Mutating a minibinder against a gastropod glutathione S-transferase omega

The target is glutathione S-transferase omega from Gastropoda.

Target sequence: CELFLLLGSAFPPLKPGVLRLYSMRFCPFAQRTRLVLAHKNIPFETINIHLLKKPDWFLEKNPNGTVPVLELDNKIIYESTATCEWLDDVYTQNRLQPTDPYVKAWDRILLEYFGKV

Starting minibinder: MSEEEEEEEEEAMEKLLKEQEEWAEDALDEITDDEEKKREYKRMYRSALDEYLSFKGSISGFLRFLFALQDKFAKFLRQ

Predicted starting complex, target first:
Amino acid sequence: CELFLLLGSAFPPLKPGVLRLYSMRFCPFAQRTRLVLAHKNIPFETINIHLLKKPDWFLEKNPNGTVPVLELDNKIIYESTATCEWLDDVYTQNRLQPTDPYVKAWDRILLEYFGKV
Amino acid sequence: MSEEEEEEEEEAMEKLLKEQEEWAEDALDEITDDEEKKREYKRMYRSALDEYLSFKGSISGFLRFLFALQDKFAKFLRQ
């Protein structure tokens, strides 16, 4: 479920137990979080924030004014890497952190290889 | 790892790949009308992906690889 907010829109109320992603459709950092959510089949709702003019209530959730931001009940998590790690820790299905140290080592080797180019 | 678990992991990787490819194509079309630049990016993306898939990395490693491609995507488009 995806909702686009126009300039000046009021805060859409958050239902208890619903995971909400504040996003921008073509933001690569927010896409990291969306990939983790898809991988884990986590139900969530999306609120897309307008790139050029952000609502004041959004700045209260993340003073940096950036996406992604996750909200669940009283919890707010921002910074893309933090959102991904938090999801992997809270939703343990399809665990991303490897349990096999050899697999973990090779994941790092491949990341270093592709990160240099 | 059982045959069933290996097949499930392959399906998960295919799902992530499809999700990322659809997103990237839509994002590229939104950001630029330059068809040559779009073709150049697509060749670079495909080449890197093919090379990664020649290694038998984990699903978590694959996801991290996609994050690295997203960083390169953002840098490429700022040029």
């Amino acid at each position: 479920c995806e909702l686009f907010l126009l300039l000046g829109s009021a805060f859409p109320p958050l239902k208890p137990g619903v995971l909400r992603l504040y996003s921008m459709r073509f933001c690569p950092f927010a896409q990291r979080t969306r990939l983790v959510l898809a991988h884990k089949n986590i139900p969530f709702e999306t609120i897309n924030i307008h790139l050029l003019k952000k609502p004041d209530w959004f700045l209260e959730k993340n003073p940096n004014g950036t996406v992604p931001v996750l909200e669940l009940d009283n919890k707010i998590i921002y910074e893309s890497t933090a959102t991904c790690e938090w999801l992997d820790d809270v939703y343990t299905q399809n665990r991303l952190q490897p349990t096999d140290p050899y697999v973990k080592a090779w994941d790092r080797i491949l990341l270093e290889y592709f990160g240099k180019v | 790892m059982s045959e069933e678990e290996e097949e499930e992991e392959e399906e998960a990787m295919e799902k992530l790949l499809k999700e990322q490819e659809e997103w990237a194509e839509d994002a590229l079309d939104e950001i630029t009308d330059d068809e040559e630049k779009k073709r150049e990016y697509k060749r670079m993306y495909r080449s890197a992906l093919d090379e990664y898939l020649s290694f038998k990395g984990s699903i978590s490693g694959f996801l991290r690889f996609l994050f690295a491609l997203q960083d390169k995507f953002a840098k490429f488009l700022r040029q």

All structures and binding effects here are computed predictions, with no experiments behind them.

The first trial makes two mutations in the binder's helix 3, I59T and F67Y. I59 rests against target H39, and F67 against target R32 and C84. Built into the starting design, the pair is predicted to loosen binding greatly, and is dropped. The binder can no longer be placed reliably, so there are no new contacts to read. Both mutations add a hydroxyl to a nonpolar contact, which may be costly to bury.

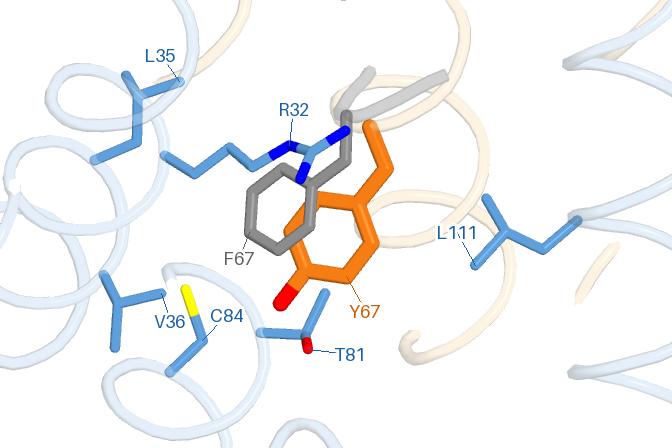
F67Y near target R32, L35 and C84, with the old side chain gray, the new one orange and target residues blue. Here and below, any dashes link polar atoms that lie close in one sampled model; the discussion ignores those that don't recur across predictions.

Trial 2 makes A68R in helix 3, where the alanine has no consistent partner on the target. For predicted binding, the mutation is about neutral, and A68 stays. The arginine only grazes target L111 and G115, probably too lightly to matter.

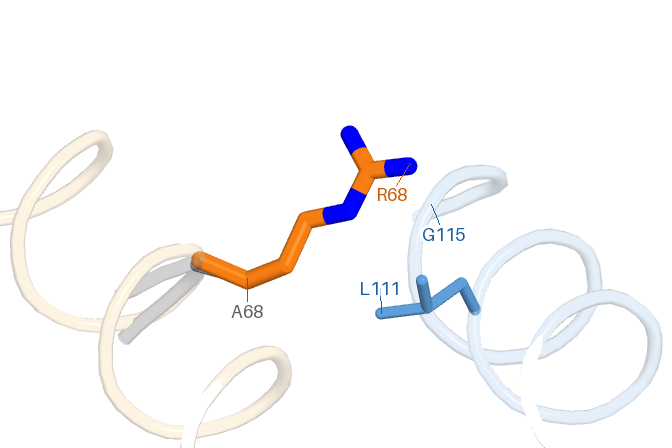
A68R with target L111 and G115.

Trial 3 makes A27E in helix 1, where the alanine sits against target F26. The prediction places it below the starting design. The glutamate keeps that contact and hydrogen bonds to the F26 backbone, but binder W23 loses its hydrogen bond to target R25 and its contact with target C27. A charge beside the aromatic ring may cost more than the new bond returns.

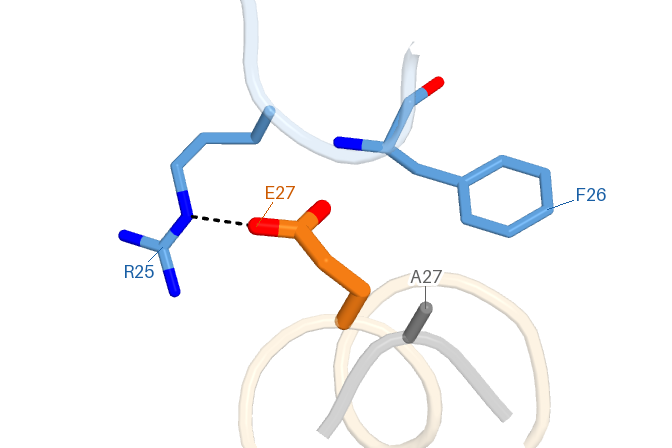
A27E with target R25 and F26.

Trial 4 makes S60N near the start of helix 3. The serine touches target L96 and hydrogen bonds to its backbone and to target D107. This binder is a stronger predicted hit and becomes the best design so far. The asparagine gives up both bonds and lies against target L96 and P98, while binder I59 reaches L96 and binder R64 forms a salt bridge with target E85. The gain may come from how the surrounding helix settles.

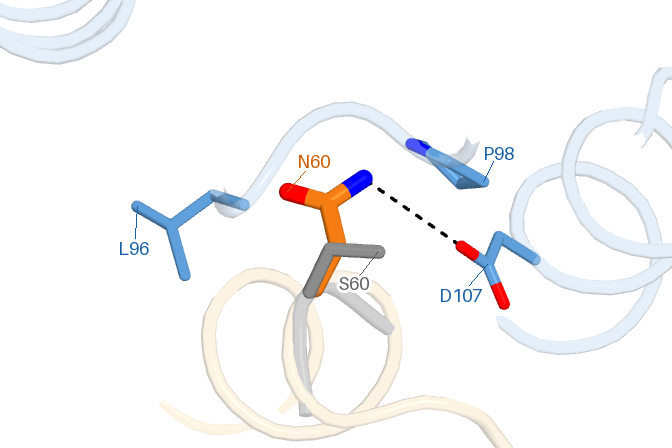
S60N with target L96, P98 and D107.

Trial 5 combines A27V, at the contact with target F26, and L53M, at a helix 2 position with no lasting target contact. With both made, recognition of the target is expected to improve, and both carry forward. V27 stays on F26, M53 still has no regular partner, and binder K72 picks up target V117 and a hydrogen bond to the target's F114 backbone. Valine plausibly suits the F26 ring better than small alanine or charged glutamate, though its effect is not isolated.

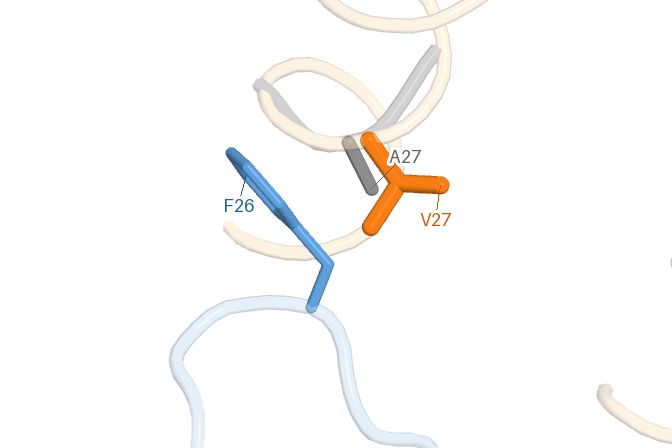
A27V with target F26.

Trial 6 pairs Y52F with A68R. Y52, in helix 2, lies across target L110 and F114, while A68 now brushes target L111. This variant is one to drop, as it is predicted to bind worse. R68 settles against target L111 and G115, but F52 loses L110. Since A68R was neutral in an earlier background, suspicion falls on the missing tyrosine hydroxyl.

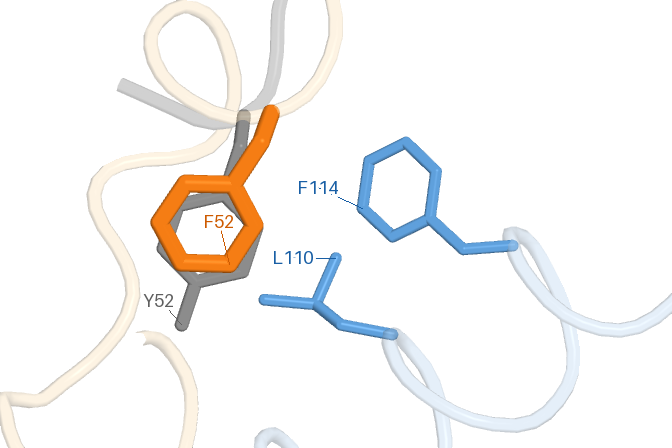
Y52F with target L110 and F114.

Trial 7 makes F55W in helix 2, where the phenylalanine touches target L110, Y113 and F114. Added to the best design so far, the mutation weakens modelled binding. Tryptophan keeps L110 and F114 but loses Y113, suggesting that the larger ring fits this patch less well.

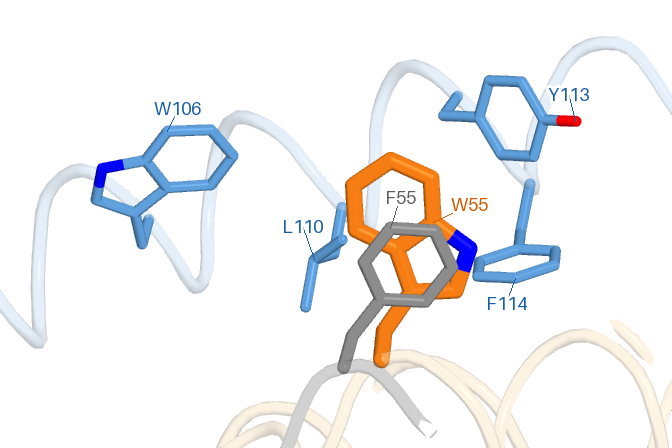
F55W with target W106, L110, Y113 and F114.

Trial 8 makes N60I, replacing the asparagine that sits on target L96 and P98. For predicted binding, this is strongly detrimental. Isoleucine touches the same residues, and although binder K72 loses its hydrogen bond to target F114, the contacts do little to explain so large a fall. The site, close to target D107, may prefer a polar side chain.

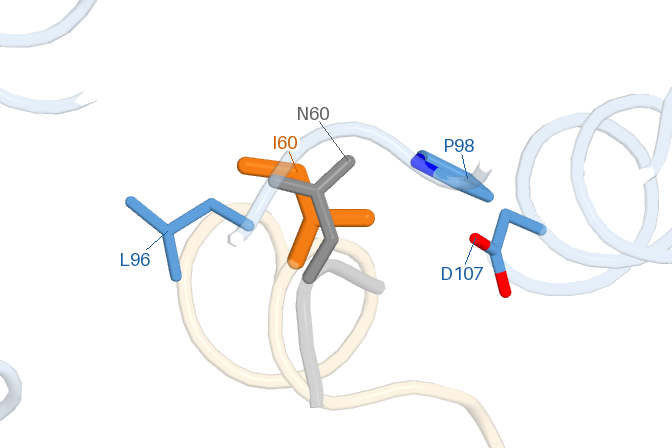
N60I with target L96, P98 and D107.

Trial 9 makes E51N and Y52F in helix 2. E51 hydrogen bonds to target Y113, Y52 touches target L110, and both contact target F114. The calculation puts the pair below the best design so far. Both new residues keep only F114, so either the lost bond or the lost L110 contact could be responsible.

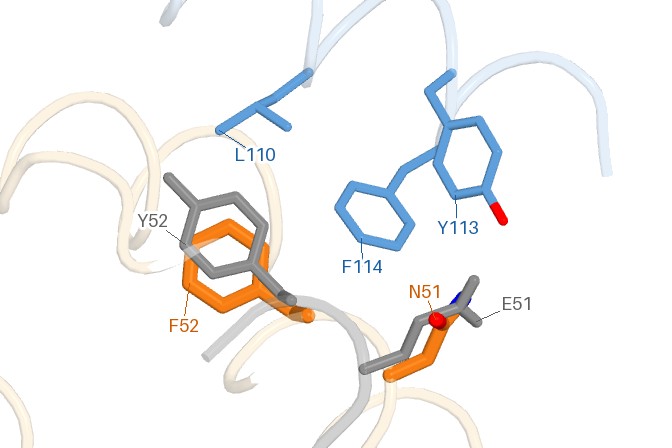
E51N and Y52F with target L110, Y113 and F114.

Trial 10 combines K15R and F67L. K15, in helix 1, hydrogen bonds to target N41 and the backbone of target A38, while F67 covers target R32, L35 and C84. The resulting binder is a far weaker predicted hit. R15 holds no stable contact, and L67 trades C84 for target V36 while adding a backbone hydrogen bond to R32. New bonds from binder N60 apparently cannot make up for losing the lysine's bonds, the aromatic ring, or both.

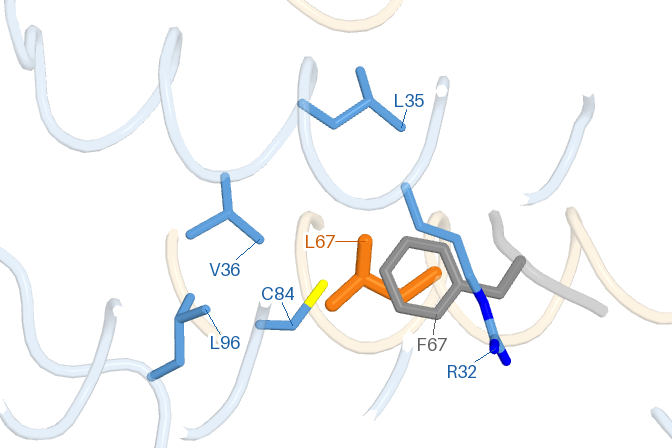
F67L with target R32, L35, V36 and C84.

Trial 11 makes E30A, where helix 1 meets target F26, along with Y52F at target L110 and F114. If both are made, recognition is predicted to deteriorate. A30 still touches F26, while F52 again loses L110. That loss recurs with three different partner mutations, which implicates Y52F without proving it.

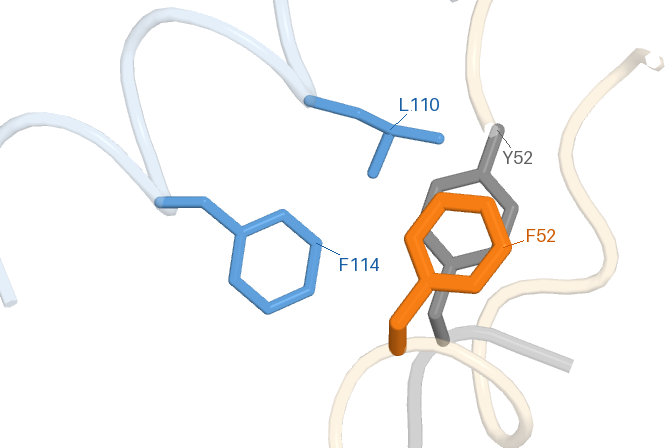
Y52F with target L110 and F114.

Trial 12 makes A48F and Y52Q in helix 2, adding a ring where alanine skims target F114 and removing the one that spans target L110 and F114. The variant is discarded, with much worse computed binding. F48 reaches target V117, but Q52 makes only glancing contacts, and binder E51 lets go of target Y113 and F114. A ring at 48 seems unable to stand in for the one at 52.

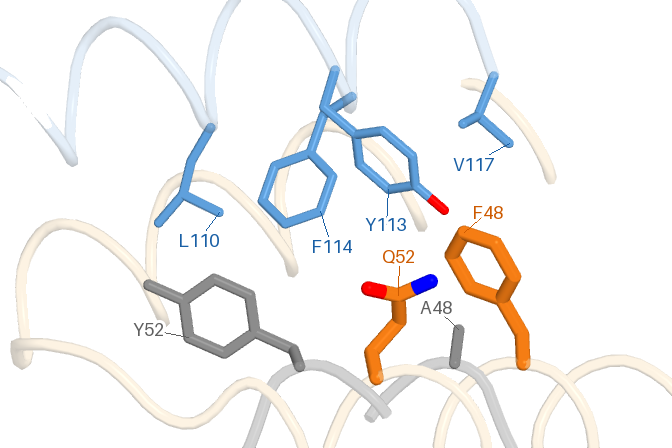
Y52Q and A48F with target L110, Y113, F114 and V117.

Trial 13 makes N60P and K72Q in helix 3. N60 touches target L96 and P98, while K72 touches target G115 and V117 and hydrogen bonds to the target's F114 backbone. Introduced into the best design so far, the pair sharply loosens predicted binding. P60 keeps only L96, and Q72 only V117. Proline cannot donate a hydrogen bond and may distort the start of the helix, though K72Q could share the blame.

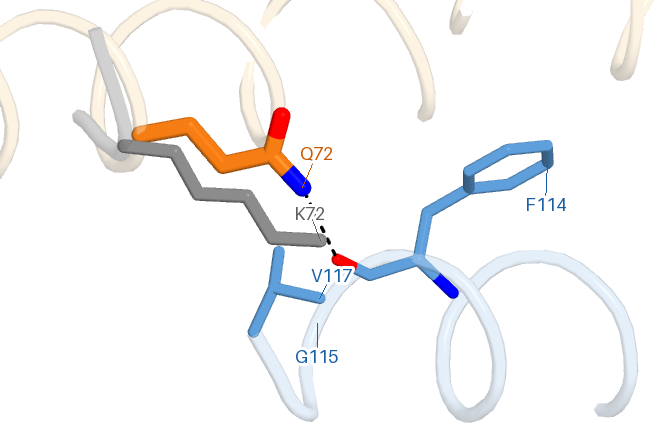
K72Q with target F114, G115 and V117.

Trial 14 combines A12I, at a helix 1 alanine just within reach of target H39, and I59V, at the isoleucine resting on target L96. The predicted effect on binding is detrimental. I12 gains nothing, and V59 only grazes H39 and L96. Shortening residue 59 probably thins a useful hydrophobic contact, but A12I cannot be ruled out.

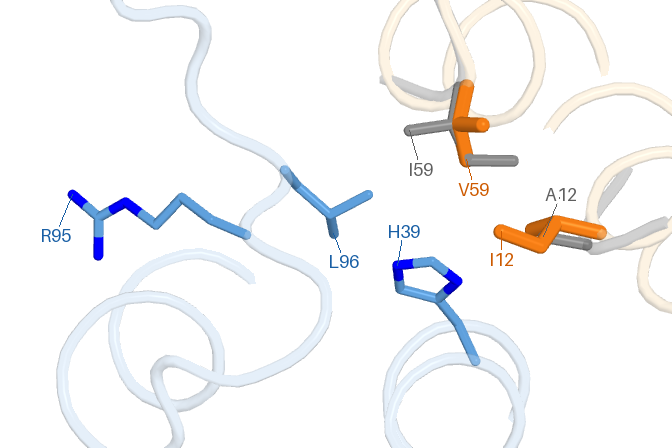
I59V and A12I with target H39, R95 and L96.

Trial 15 makes Y52L alone, replacing the tyrosine on target L110 and F114. The prediction ranks it far below the best design so far. Leucine finds no lasting contact, binder E51 and F55 both lose F114, and E51 loses its bond to target Y113. Hydrophobicity alone appears insufficient here, and the tyrosine may also hold its neighbors against the target.

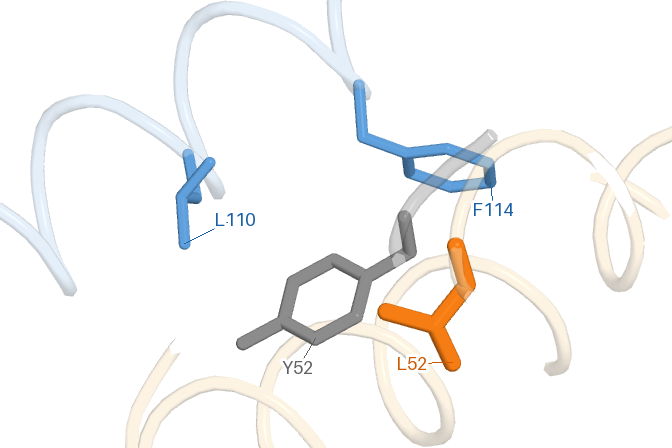
Y52L with target L110 and F114.

Trial 16 makes F65L in helix 3, at another ring touching target F114. This binder is a comparable hit in the prediction, so F65 stays. Leucine keeps the contact, suggesting that nonpolar bulk is enough at this position. Binder K72 loses its hydrogen bond to F114 here too, so that bond is probably dispensable.

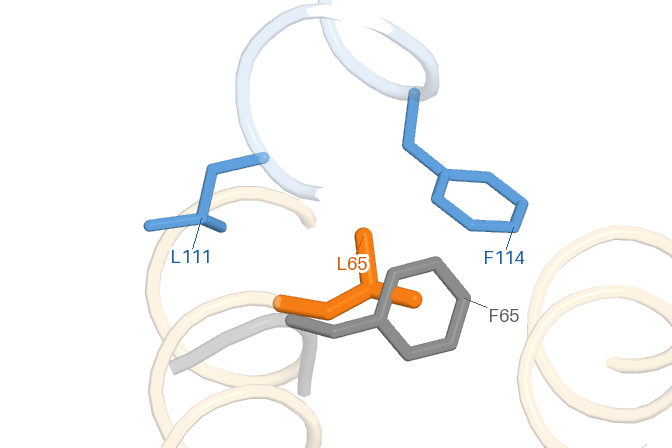
F65L with target L111 and F114.

Trial 17 makes E30I and I59P, at residues that contact target F26 and L96, respectively. With these changes, recognition is expected to deteriorate severely. I30 stays on F26, but P59 leaves L96 and only brushes target H39. Lost packing and proline's constrained backbone are plausible causes, although E30I is not tested separately.

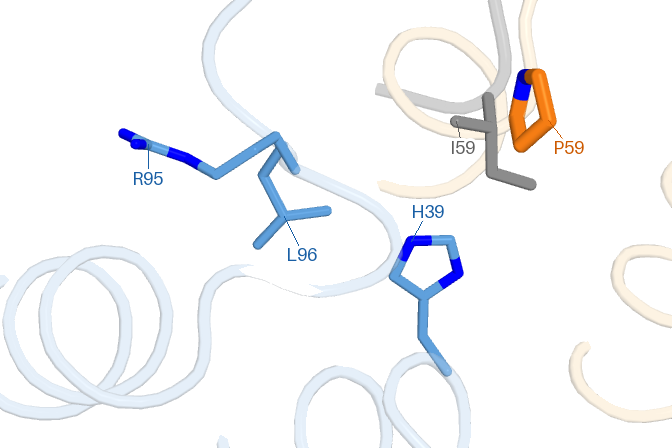
I59P with target H39, R95 and L96.

Trial 18 makes I31F in helix 1 and A74M in helix 3, where neither original residue consistently reaches the target. The variant is a keeper, predicted to bind better. F31 joins the residues around target F26, M74 lands on target P28, and binder Q70 and the F67 backbone hydrogen bond to target R32. Both larger side chains likely help by extending the nonpolar interface, but their shares are unknown.

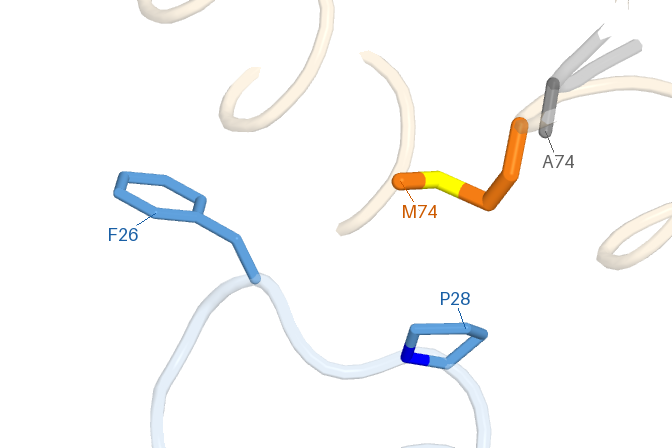
A74M with target F26 and P28.

That variant is the best design overall. It carries A27V, I31F, L53M, S60N and A74M, has a confidently modelled interface, and is predicted to bind far better than the starting design.

Final sequence: MSEEEEEEEEEAMEKLLKEQEEWAEDVLDEFTDDEEKKREYKRMYRSALDEYMSFKGSINGFLRFLFALQDKFMKFLRQ

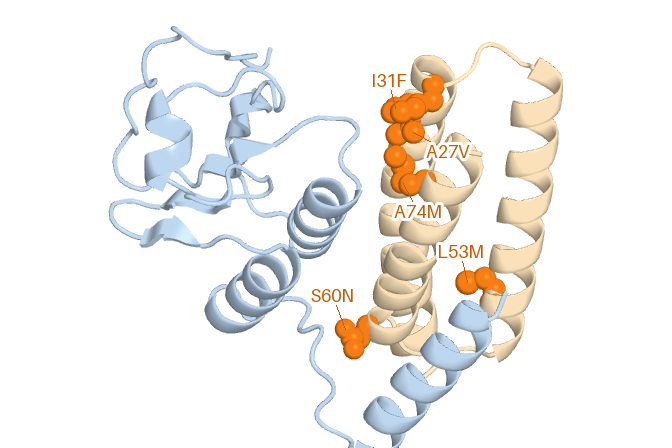
The final complex, with the target pale blue, the binder pale orange and side chains that differ from the start as orange spheres.

For this target, the predictions favor a binder that covers three largely nonpolar areas. Around target F26 and P28, they favor binder W23 joined by hydrophobic V27, F31 and M74, and disfavor glutamate at 27. On target L110, Y113 and F114, they favor tyrosine at binder position 52 and phenylalanine at 55, with E51 bonding to Y113, while position 65 accepts phenylalanine or leucine. Across target R32, L35, C84 and L96, they favor keeping binder I59 and F67, although those were only changed alongside other mutations.

Polar residues border these areas. Asparagine is the preferred residue of those tried at binder position 60, and in the final model it hydrogen bonds to target D107. Binder K15 bonds to the backbone of target A38, and binder D71, never varied, forms a salt bridge with target R32. The predictions argue against replacing Y52, enlarging F55 to tryptophan or putting isoleucine at 60, and, less directly, against shortening I59 or placing proline at 59 or 60.